A nanobody against eukaryotic translation initiation factor 5B

A phenylalanine projecting from a helix is the most distinctive residue of this site on eukaryotic translation initiation factor 5B (eIF5B). Nonpolar side chains from the helix and neighboring strands lie around it, and a short run of threonine and serines closes the helix. The binder was a nanobody of 119 residues. All structures and binding outcomes described here were computed, and none was measured in an experiment.

Target sequence: MKAEVAQELKSALSSIRLQERGVFVQASTLGSLEALLEFLRTSSIPYSGIRIGPVVKRDVMKASVMLEHDSQYAVILAFDVKIERDAQDMADHMGVKIFHAN

Starting nanobody sequence: EVQLVESGGGVVQPGGSLRLSCAASGSIFSLFTVAWYRQAPGKQRELVALINILGGTRSADSVKGRFTISRVNAKDTVYLQMNSLRPEDTALYYCYMARFSSSGPRHYWGQGTLVTVSS

This is the structural model for those sequences.
């Protein structure tokens, strides 16, 4: 059951079209993620990465790629997820901006 | 809750300029996508210009090069600088703000400020 649910979530996430350059987006559920992505589309904010779960150092490293491409998009939009302290510290050090909202 | 107060509308000759302002209260302004819409008599409300939380902007083709949207987050205020005004820009201009929240998108509209471009 857990493995089957995990595979269905991964399949749903992989079907979401991503832009080559854009912000990284994280939410706590697939439903809230999809709603947030629609809000970003209407706000003309492109997104290049998505994930369900708390913000960890690896997420910051992925978002940091934009620093060398289009620094305005070196951003993580984190909705209703926790941000690990070492991830926040790394983001501050690297210049990745985290917008956190609930 | 969030209240939006527009100002700066008025009557101006063709070729003239106006600066619209919209001040927000009651929420964290920097987390908002902000826009100006307009509605002329007998027409549908249309987007004029938008500025997102990253500072990126989008404008209607009819106003590109003439109108500039900007925001000053420290003052909770968005501006629309309107230059080279034409009679077809005559409309009621509405400030609009939106943000994402736990219960879905939240939308806020001002009551509008009238812009009349005529000789």
């Amino acid at each position: 059951m857990k493995a089957e649910v995990a595979q269905e979530l991964k399949s749903a996430l992989s079907s979401i079209r991503l832009q080559e350059r854009g912000v990284f987006v994280q939410a706590s559920t697939l439903g809230s993620l999809e709603a947030l992505l629609e809000f970003l589309r209407t706000s003309s904010i492109p997104y290049s990465g998505i994930r369900i779960g708390p913000v960890v150092k690896r997420d910051v490293m992925k978002a940091s790629v934009m620093l060398e491409h289009d620094s305005q998009y070196a951003v993580i939009l984190a909705f209703d997820v926790k941000i690990e302290r070492d991830a926040q510290d790394m983001a501050d050090h690297m210049g990745v901006k985290i917008f956190h909202a609930n | 809750e969030v209240q939006l107060v527009e100002s700066g509308g008025g009557v101006v000759q063709p070729g003239g300029s106006l600066r619209l302002s919209c001040a927000a209260s009651g929420s964290i302004f920097s987390l908002f996508t902000v826009a100006w819409y307009r509605q002329a008599p007998g027409k549908q409300r249309e987007l004029v210009a938008l500025i997102n939380i990253l500072g990126g902007t989008r404008s209607a083709d009819s106003v590109k090069g003439r109108f500039t949207i900007s925001r000053v987050n420290a003052k909770d205020t968005v501006y629309l600088q309107m230059n080279s005004l034409r009679p077809e820009d005559t409309a009621l201009y509405y400030c609009y703000m939106a943000r994402f929240s736990s219960s879905g998108p939240r939308h806020y509209w001002g009551q509008g400020t009238l812009v009349t471009v005529s000789s």

Residues are numbered sequentially along each chain, without an antibody numbering scheme. In the starting model, the target's helical phenylalanine, Phe39, joined Ala35, Leu36 and Phe79 in receiving Phe100 from the nanobody's CDR3 loop. At the end of the helix, target Ser43 formed a hydrogen bond with Thr33 of CDR1 and touched Leu50 of CDR2. Also from CDR2, Asn52 bonded to the backbone of target Ser43 and Ser44, Arg58 bonded to Ser44, and Ile53 and Leu54 lay against a nonpolar patch around target Ile45 and Phe99. Each trial compared a mutation in the nanobody with the parent, meaning the best design up to that point.

In the first trial, Phe100→Thr against the parent was a predicted tie. The nanobody's phenyl ring had rested on target Ala35, Leu36, Phe39 and Phe79, and the smaller threonine kept all of these except Ala35. Elsewhere, nanobody Leu31 reached target Ala101 and Thr33 reached target Phe39, while Leu50 left target Ser43 and Asn52 lost its bond to the Ser44 backbone. These shifts may have balanced out, and an aromatic ring did not appear essential here. The parent was retained.

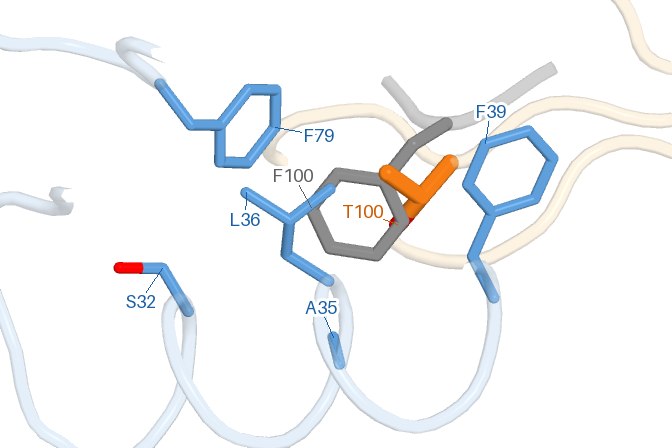
Phe100→Thr beside target Ala35, Leu36, Phe39 and Phe79, with the old side chain in gray, the new one in orange and the target's residues in blue. Only one of the repeated predictions is pictured each time, with dashes for its possible hydrogen bonds; the text follows the consensus of the predictions, so the two can differ.

Thr33→Ile, in CDR1, was predicted to disfavor binding. Isoleucine shares threonine's branched shape but has no hydroxyl, so it touched target Ser43 and Phe39 without making the hydrogen bond to Ser43. Nanobody Asn52 also lost its contact and backbone bond with that serine, and Leu50 drew away from it. New nonpolar contacts, from nanobody Leu54 to target Val23 and from nanobody Ala98 to target Phe39, evidently did not make up for the disturbance at the end of the helix.

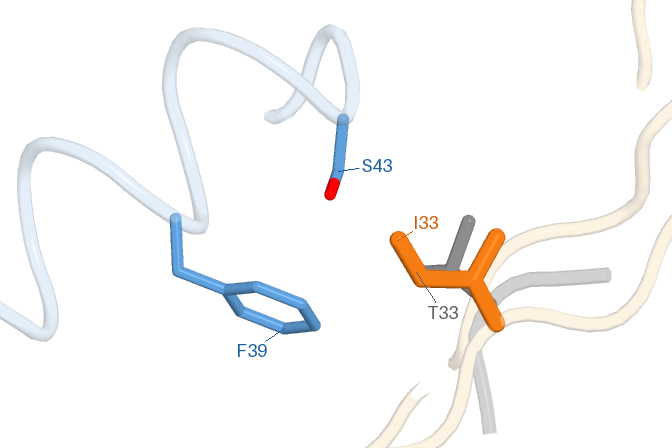
Thr33→Ile with target Phe39 and Ser43.

Swapped into the parent, Arg99→Gly impaired predicted binding. This CDR3 position only grazed target Phe39, whether it held arginine or glycine, so direct contact explained little. The one loss was in another loop, where nanobody Asn52 gave up its bond to the backbone of target Ser44. Glycine allows a chain many more conformations, and it may have loosened CDR3 at a point that needed support.

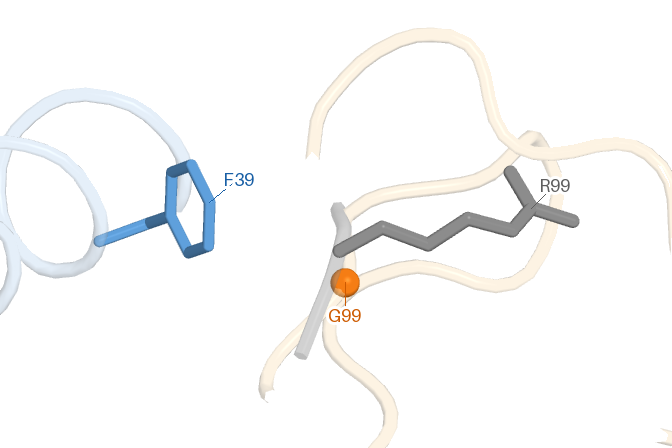
Arg99→Gly next to target Phe39.

When introduced into the nanobody, Arg58→Thr weakened binding in the model. The long arginine side chain had extended from CDR2 to form a hydrogen bond with target Ser44, whereas threonine made no lasting contact with the target. Threonine can form hydrogen bonds too, but its hydroxyl sits close to the backbone. The likely shortcoming was reach, perhaps together with the loss of positive charge.

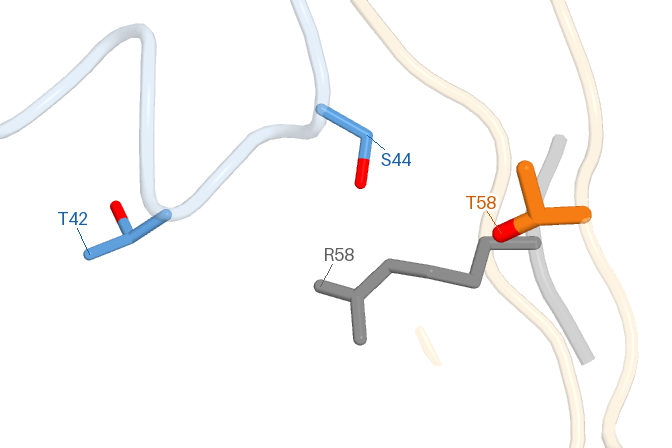
Arg58→Thr with target Thr42 and Ser44.

Between Asn52→Ile and the parent, the predicted advantage went to the parent by a wide margin. The asparagine had lain against target Ser43 and Ile45 while bonding to the backbone of Ser43 and Ser44. With isoleucine, the nanobody could not be placed reliably on the target, so there were no new contacts to inspect. Backbone groups at the end of a helix often lack partners within the helix itself, and an amide can satisfy them where a hydrocarbon cannot.

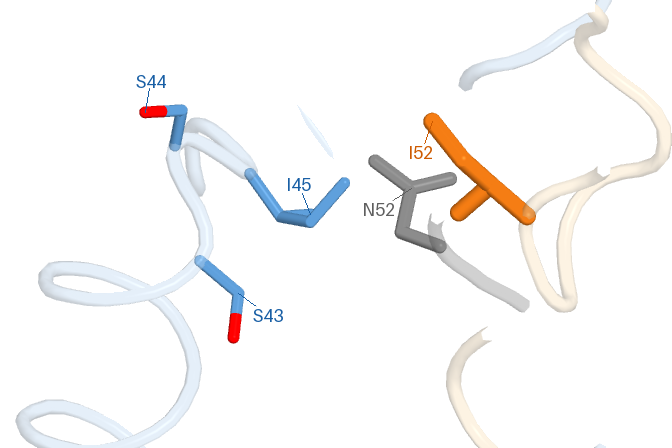
Asn52→Ile with target Ser43, Ser44 and Ile45.

Arg58→Lys, at the edge of the binding surface, had a neutral influence on predicted binding, and the parent was kept. Lysine only brushed target Ser44 and did not reproduce arginine's hydrogen bond. That bond alone therefore seemed not to account for the cost of threonine. What lysine and arginine share, and threonine lacks, is a long, flexible side chain with a positive tip, though these trials could not separate length from charge.

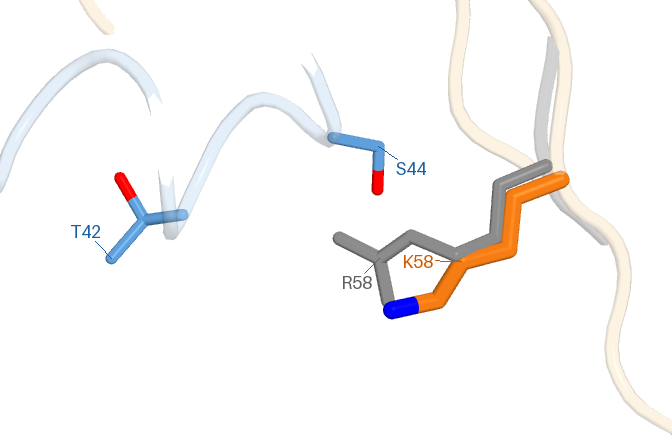
Arg58→Lys with target Thr42 and Ser44.

Placed in the parent, Asn52→Leu sharply reduced predicted binding. No dependable arrangement of the complex emerged to replace the one in which asparagine bonded to the backbone of target Ser43 and Ser44. Leucine is closer to asparagine in shape than isoleucine is, since both branch at the same carbon. Its similar result suggested that the position depended on the polar amide, and that filling the space was not enough.

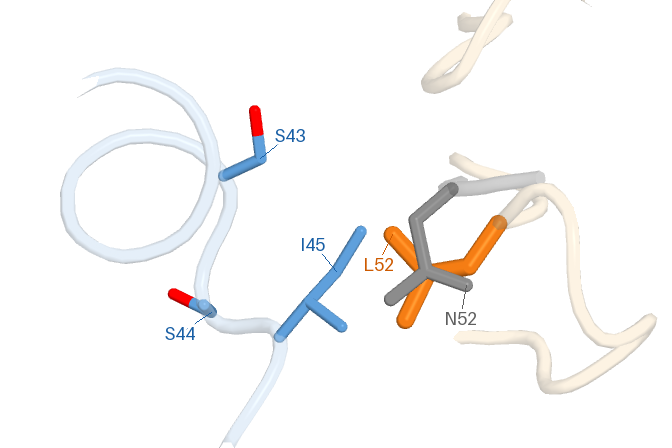
Asn52→Leu with target Ser43, Ser44 and Ile45.

When Thr33→Ala was introduced, computed binding fell steeply. Alanine removed both the hydroxyl that had bonded to target Ser43 and much of the bulk that had rested against it, and the model no longer settled on a trustworthy complex. Isoleucine, which lacked the hydroxyl but kept a branched body, had cost less. Taken together, the two variants implied that threonine contributed through both its hydrogen bond and its shape.

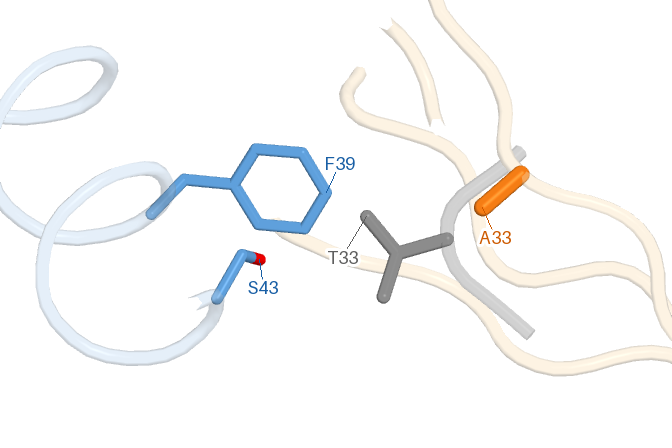
Thr33→Ala with target Phe39 and Ser43.

Ser101→Ala, set against the parent, came out level in predicted binding and was not adopted. Serine and alanine alike made only glancing contact from CDR3 with target Phe79, so the hydroxyl seemed to do little at the interface. Nanobody Leu50 lost its contact with target Ser43, with no apparent penalty.

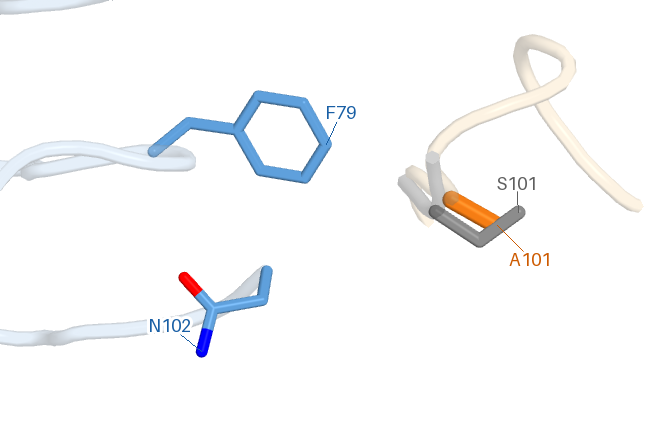
Ser101→Ala near target Phe79 and Asn102.

Asn52→Glu, within CDR2, was predicted to disfavor binding strongly. The nanobody again had no well-defined position on the target, in contrast to the parent with its bonds to the Ser43 and Ser44 backbone. Glutamate is polar, but it is longer than asparagine, carries a negative charge and normally cannot donate a hydrogen bond. Alongside the isoleucine and leucine results, this pointed to a need for a compact, neutral group able to act as a donor.

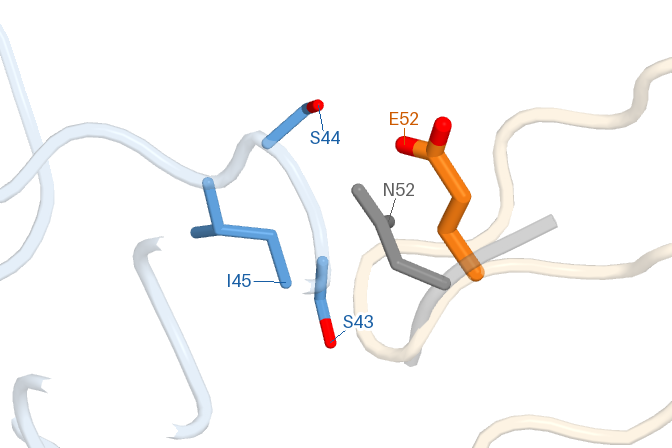
Asn52→Glu with target Ser43, Ser44 and Ile45.

Swapped into the parent, Leu54→Asn severely impaired modelled binding. The leucine had nestled among target Ile45, Tyr73, Val75 and Phe99, and without it the binding geometry became uncertain. Asparagine has about the same outline, but burying its amide among these side chains would mean shedding water with little to bond to in return. The exchange that had been costly at nanobody position 52 was thus costly in reverse at position 54, probably because one faced polar backbone and the other a greasy patch.

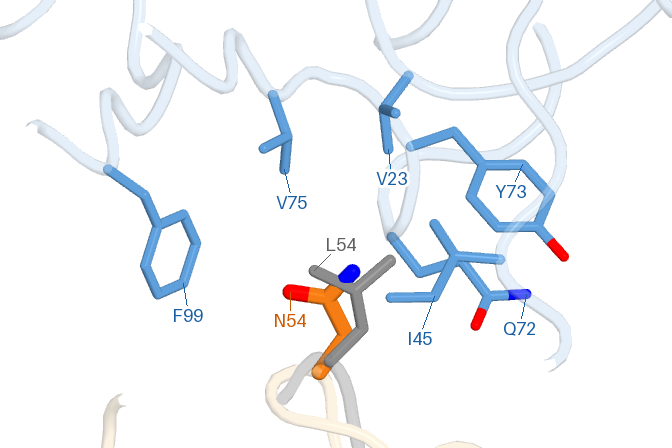
Leu54→Asn, laid onto the earlier design's pose, among target Val23, Ile45, Gln72, Tyr73, Val75 and Phe99.

Introducing Leu54→Asp likewise caused a large drop in predicted binding. Leucine's contacts with target Ile45, Tyr73, Val75 and Phe99 gave way to a complex too uncertain to interpret. A carboxylate holds water even more tightly than an amide, and these residues offered no countercharge. Since the neutral asparagine had also fared poorly, the loss of nonpolar surface was the simplest explanation for both results.

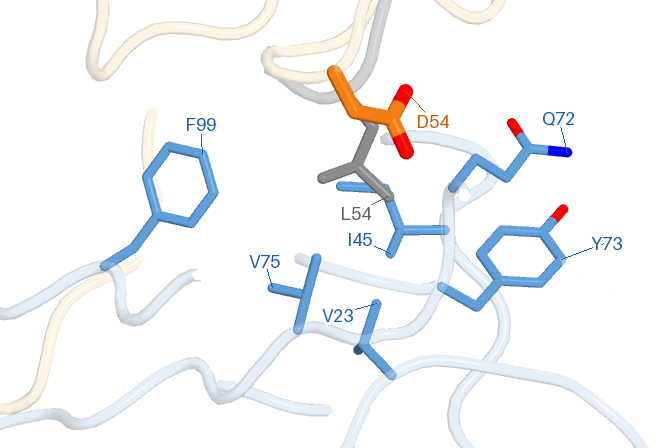
Leu54→Asp, laid onto the earlier design's pose, with target Val23, Ile45, Gln72, Tyr73, Val75 and Phe99.

For Arg99→Pro against the parent, the predictions heavily favored the parent. Proline lost even the light touch that arginine had made on target Phe39, and the interface rearranged. Nanobody Phe32 moved onto target Phe39, Leu40 and Ile45, while Thr33 and Asn52 no longer rested on target Ser43 and Ile53 left target Ile45. Proline restricts the backbone and removes its amide hydrogen, so it may have reshaped CDR3 enough to shift the other loops.

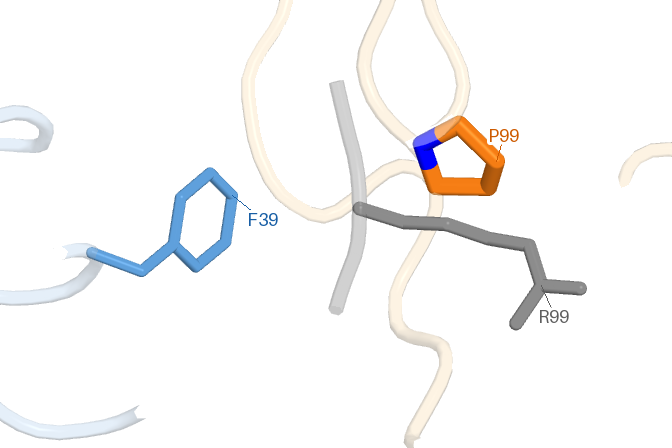
Arg99→Pro next to target Phe39.

Arg99→Glu, within CDR3, was predicted to favor binding, and the variant became the parent. Glutamate skimmed target Phe39 just as arginine had, and the only added contact was between nanobody Leu31 and target Ala101. Unlike glycine and proline, glutamate preserves ordinary backbone behavior, which may be why it was tolerated. Its advantage over arginine could reflect the reversed charge or a subtle change in the seating of the loops, but no salt bridge appeared and the contacts did not settle the question.

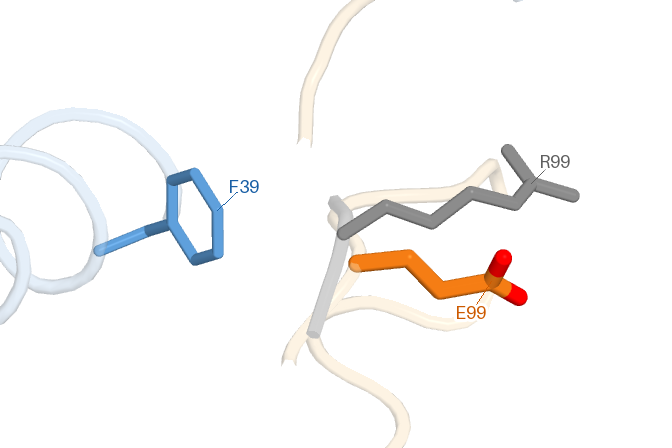
Arg99→Glu next to target Phe39.

Added to this new parent, Ser101→Gly boosted predicted binding and was carried forward along with Glu99. Glycine kept serine's marginal contact with target Phe79 and also came just within reach of target Asn102. Alanine had made no difference in the earlier parent, so removing the hydroxyl was probably not the cause. More plausibly, the absence of a side chain let CDR3 bend or approach the target more comfortably.

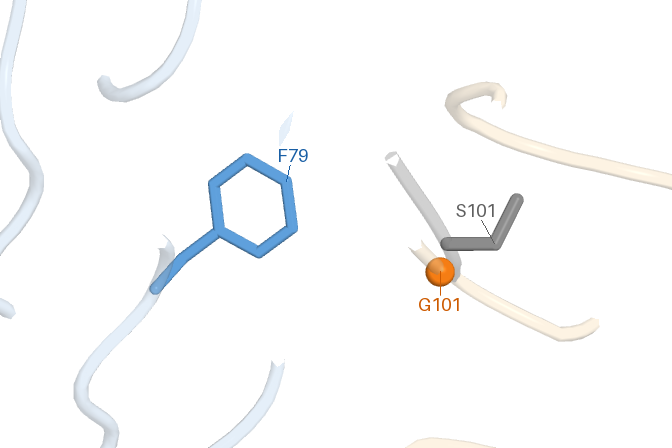
Ser101→Gly near target Phe79.

When introduced into the nanobody now carrying Glu99 and Gly101, Arg58→Lys had no appreciable effect on predicted binding. As before, arginine's hydrogen bond to target Ser44 became a faint contact. The agreement between the two backgrounds supported the view that either long, basic residue could serve. Arginine stayed in the parent.

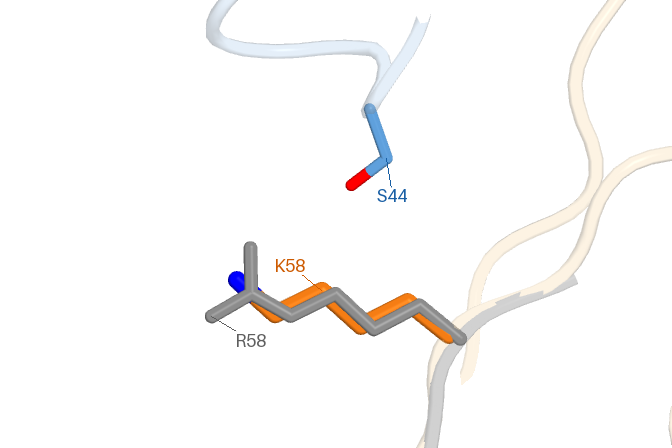
Arg58→Lys with target Ser44.

Ile28→Asp, compared with the parent, was at a large predicted disadvantage. Neither residue made sustained contact with the target from this CDR1 position. Nanobody Leu31 lost its contact with target Ala101, and Arg58 gained a bond to the backbone of target Thr42, changes that hardly explained so large an effect. The isoleucine may have supported CDR1 by tucking against the body of the nanobody, a role poorly suited to a charged side chain. The mutation was not kept.

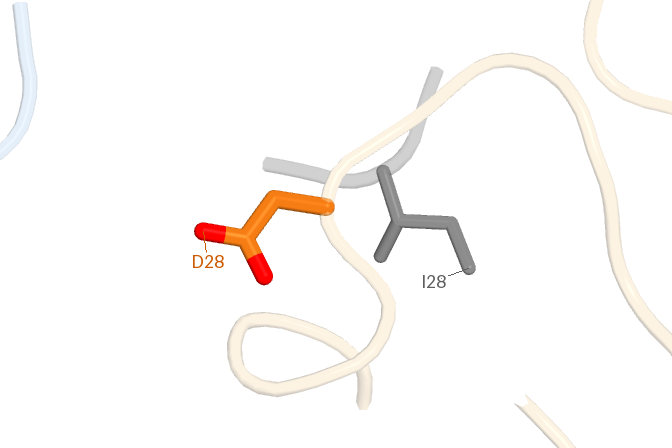
Ile28→Asp, with no target residue close enough to be drawn.

The best design overall was Arg99→Glu/Ser101→Gly, which was predicted to bind far better than the starting nanobody and had a confidently modelled interface.

Final nanobody sequence: EVQLVESGGGVVQPGGSLRLSCAASGSIFSLFTVAWYRQAPGKQRELVALINILGGTRSADSVKGRFTISRVNAKDTVYLQMNSLRPEDTALYYCYMAEFGSSGPRHYWGQGTLVTVSS

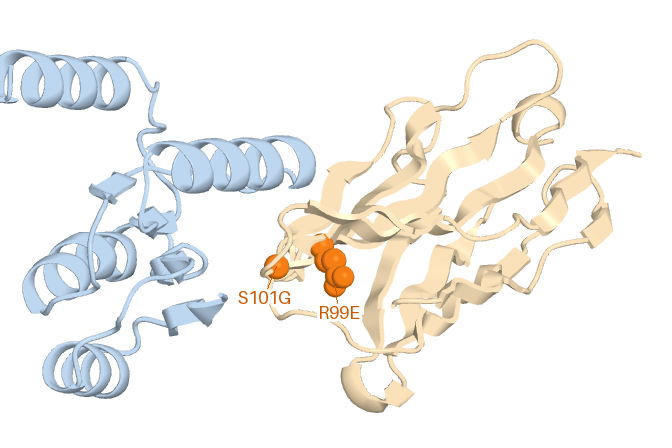
The whole final complex, with the target in pale blue, the nanobody in pale orange and the side chains that differ from the start as orange spheres.

In this complex, the hydrogen bonds to target Ser43 and Ser44 persisted, as did the nonpolar contacts of nanobody Leu54 and Phe100. The nanobody also engaged the end of the target chain. Its Ser30 bonded to the backbone of target His100, its Leu31 lay against target Phe99 and Ala101, and its Ser102 made a backbone-to-backbone hydrogen bond with target Asn102.

For this target, the predictions favored a binder with precise polar partners for the end of the helix and a hydrophobic side chain beside them. That meant threonine at nanobody position 33 for target Ser43, asparagine at 52 for the backbone of Ser43 and Ser44, and leucine at 54 for the patch of Ile45, Tyr73, Val75 and Phe99. A long, basic residue at 58 suited the approach to target Ser44, while the surface around target Phe39 accepted either phenylalanine or threonine at nanobody position 100. The predicted gains came from the CDR3 positions on either side of it, with glutamate at 99 and glycine at 101. The changes to avoid, by the same predictions, were nonpolar residues at 33 or 52, an acid at 28 or 52, polar residues at 54, a short side chain at 58, and glycine or proline at 99.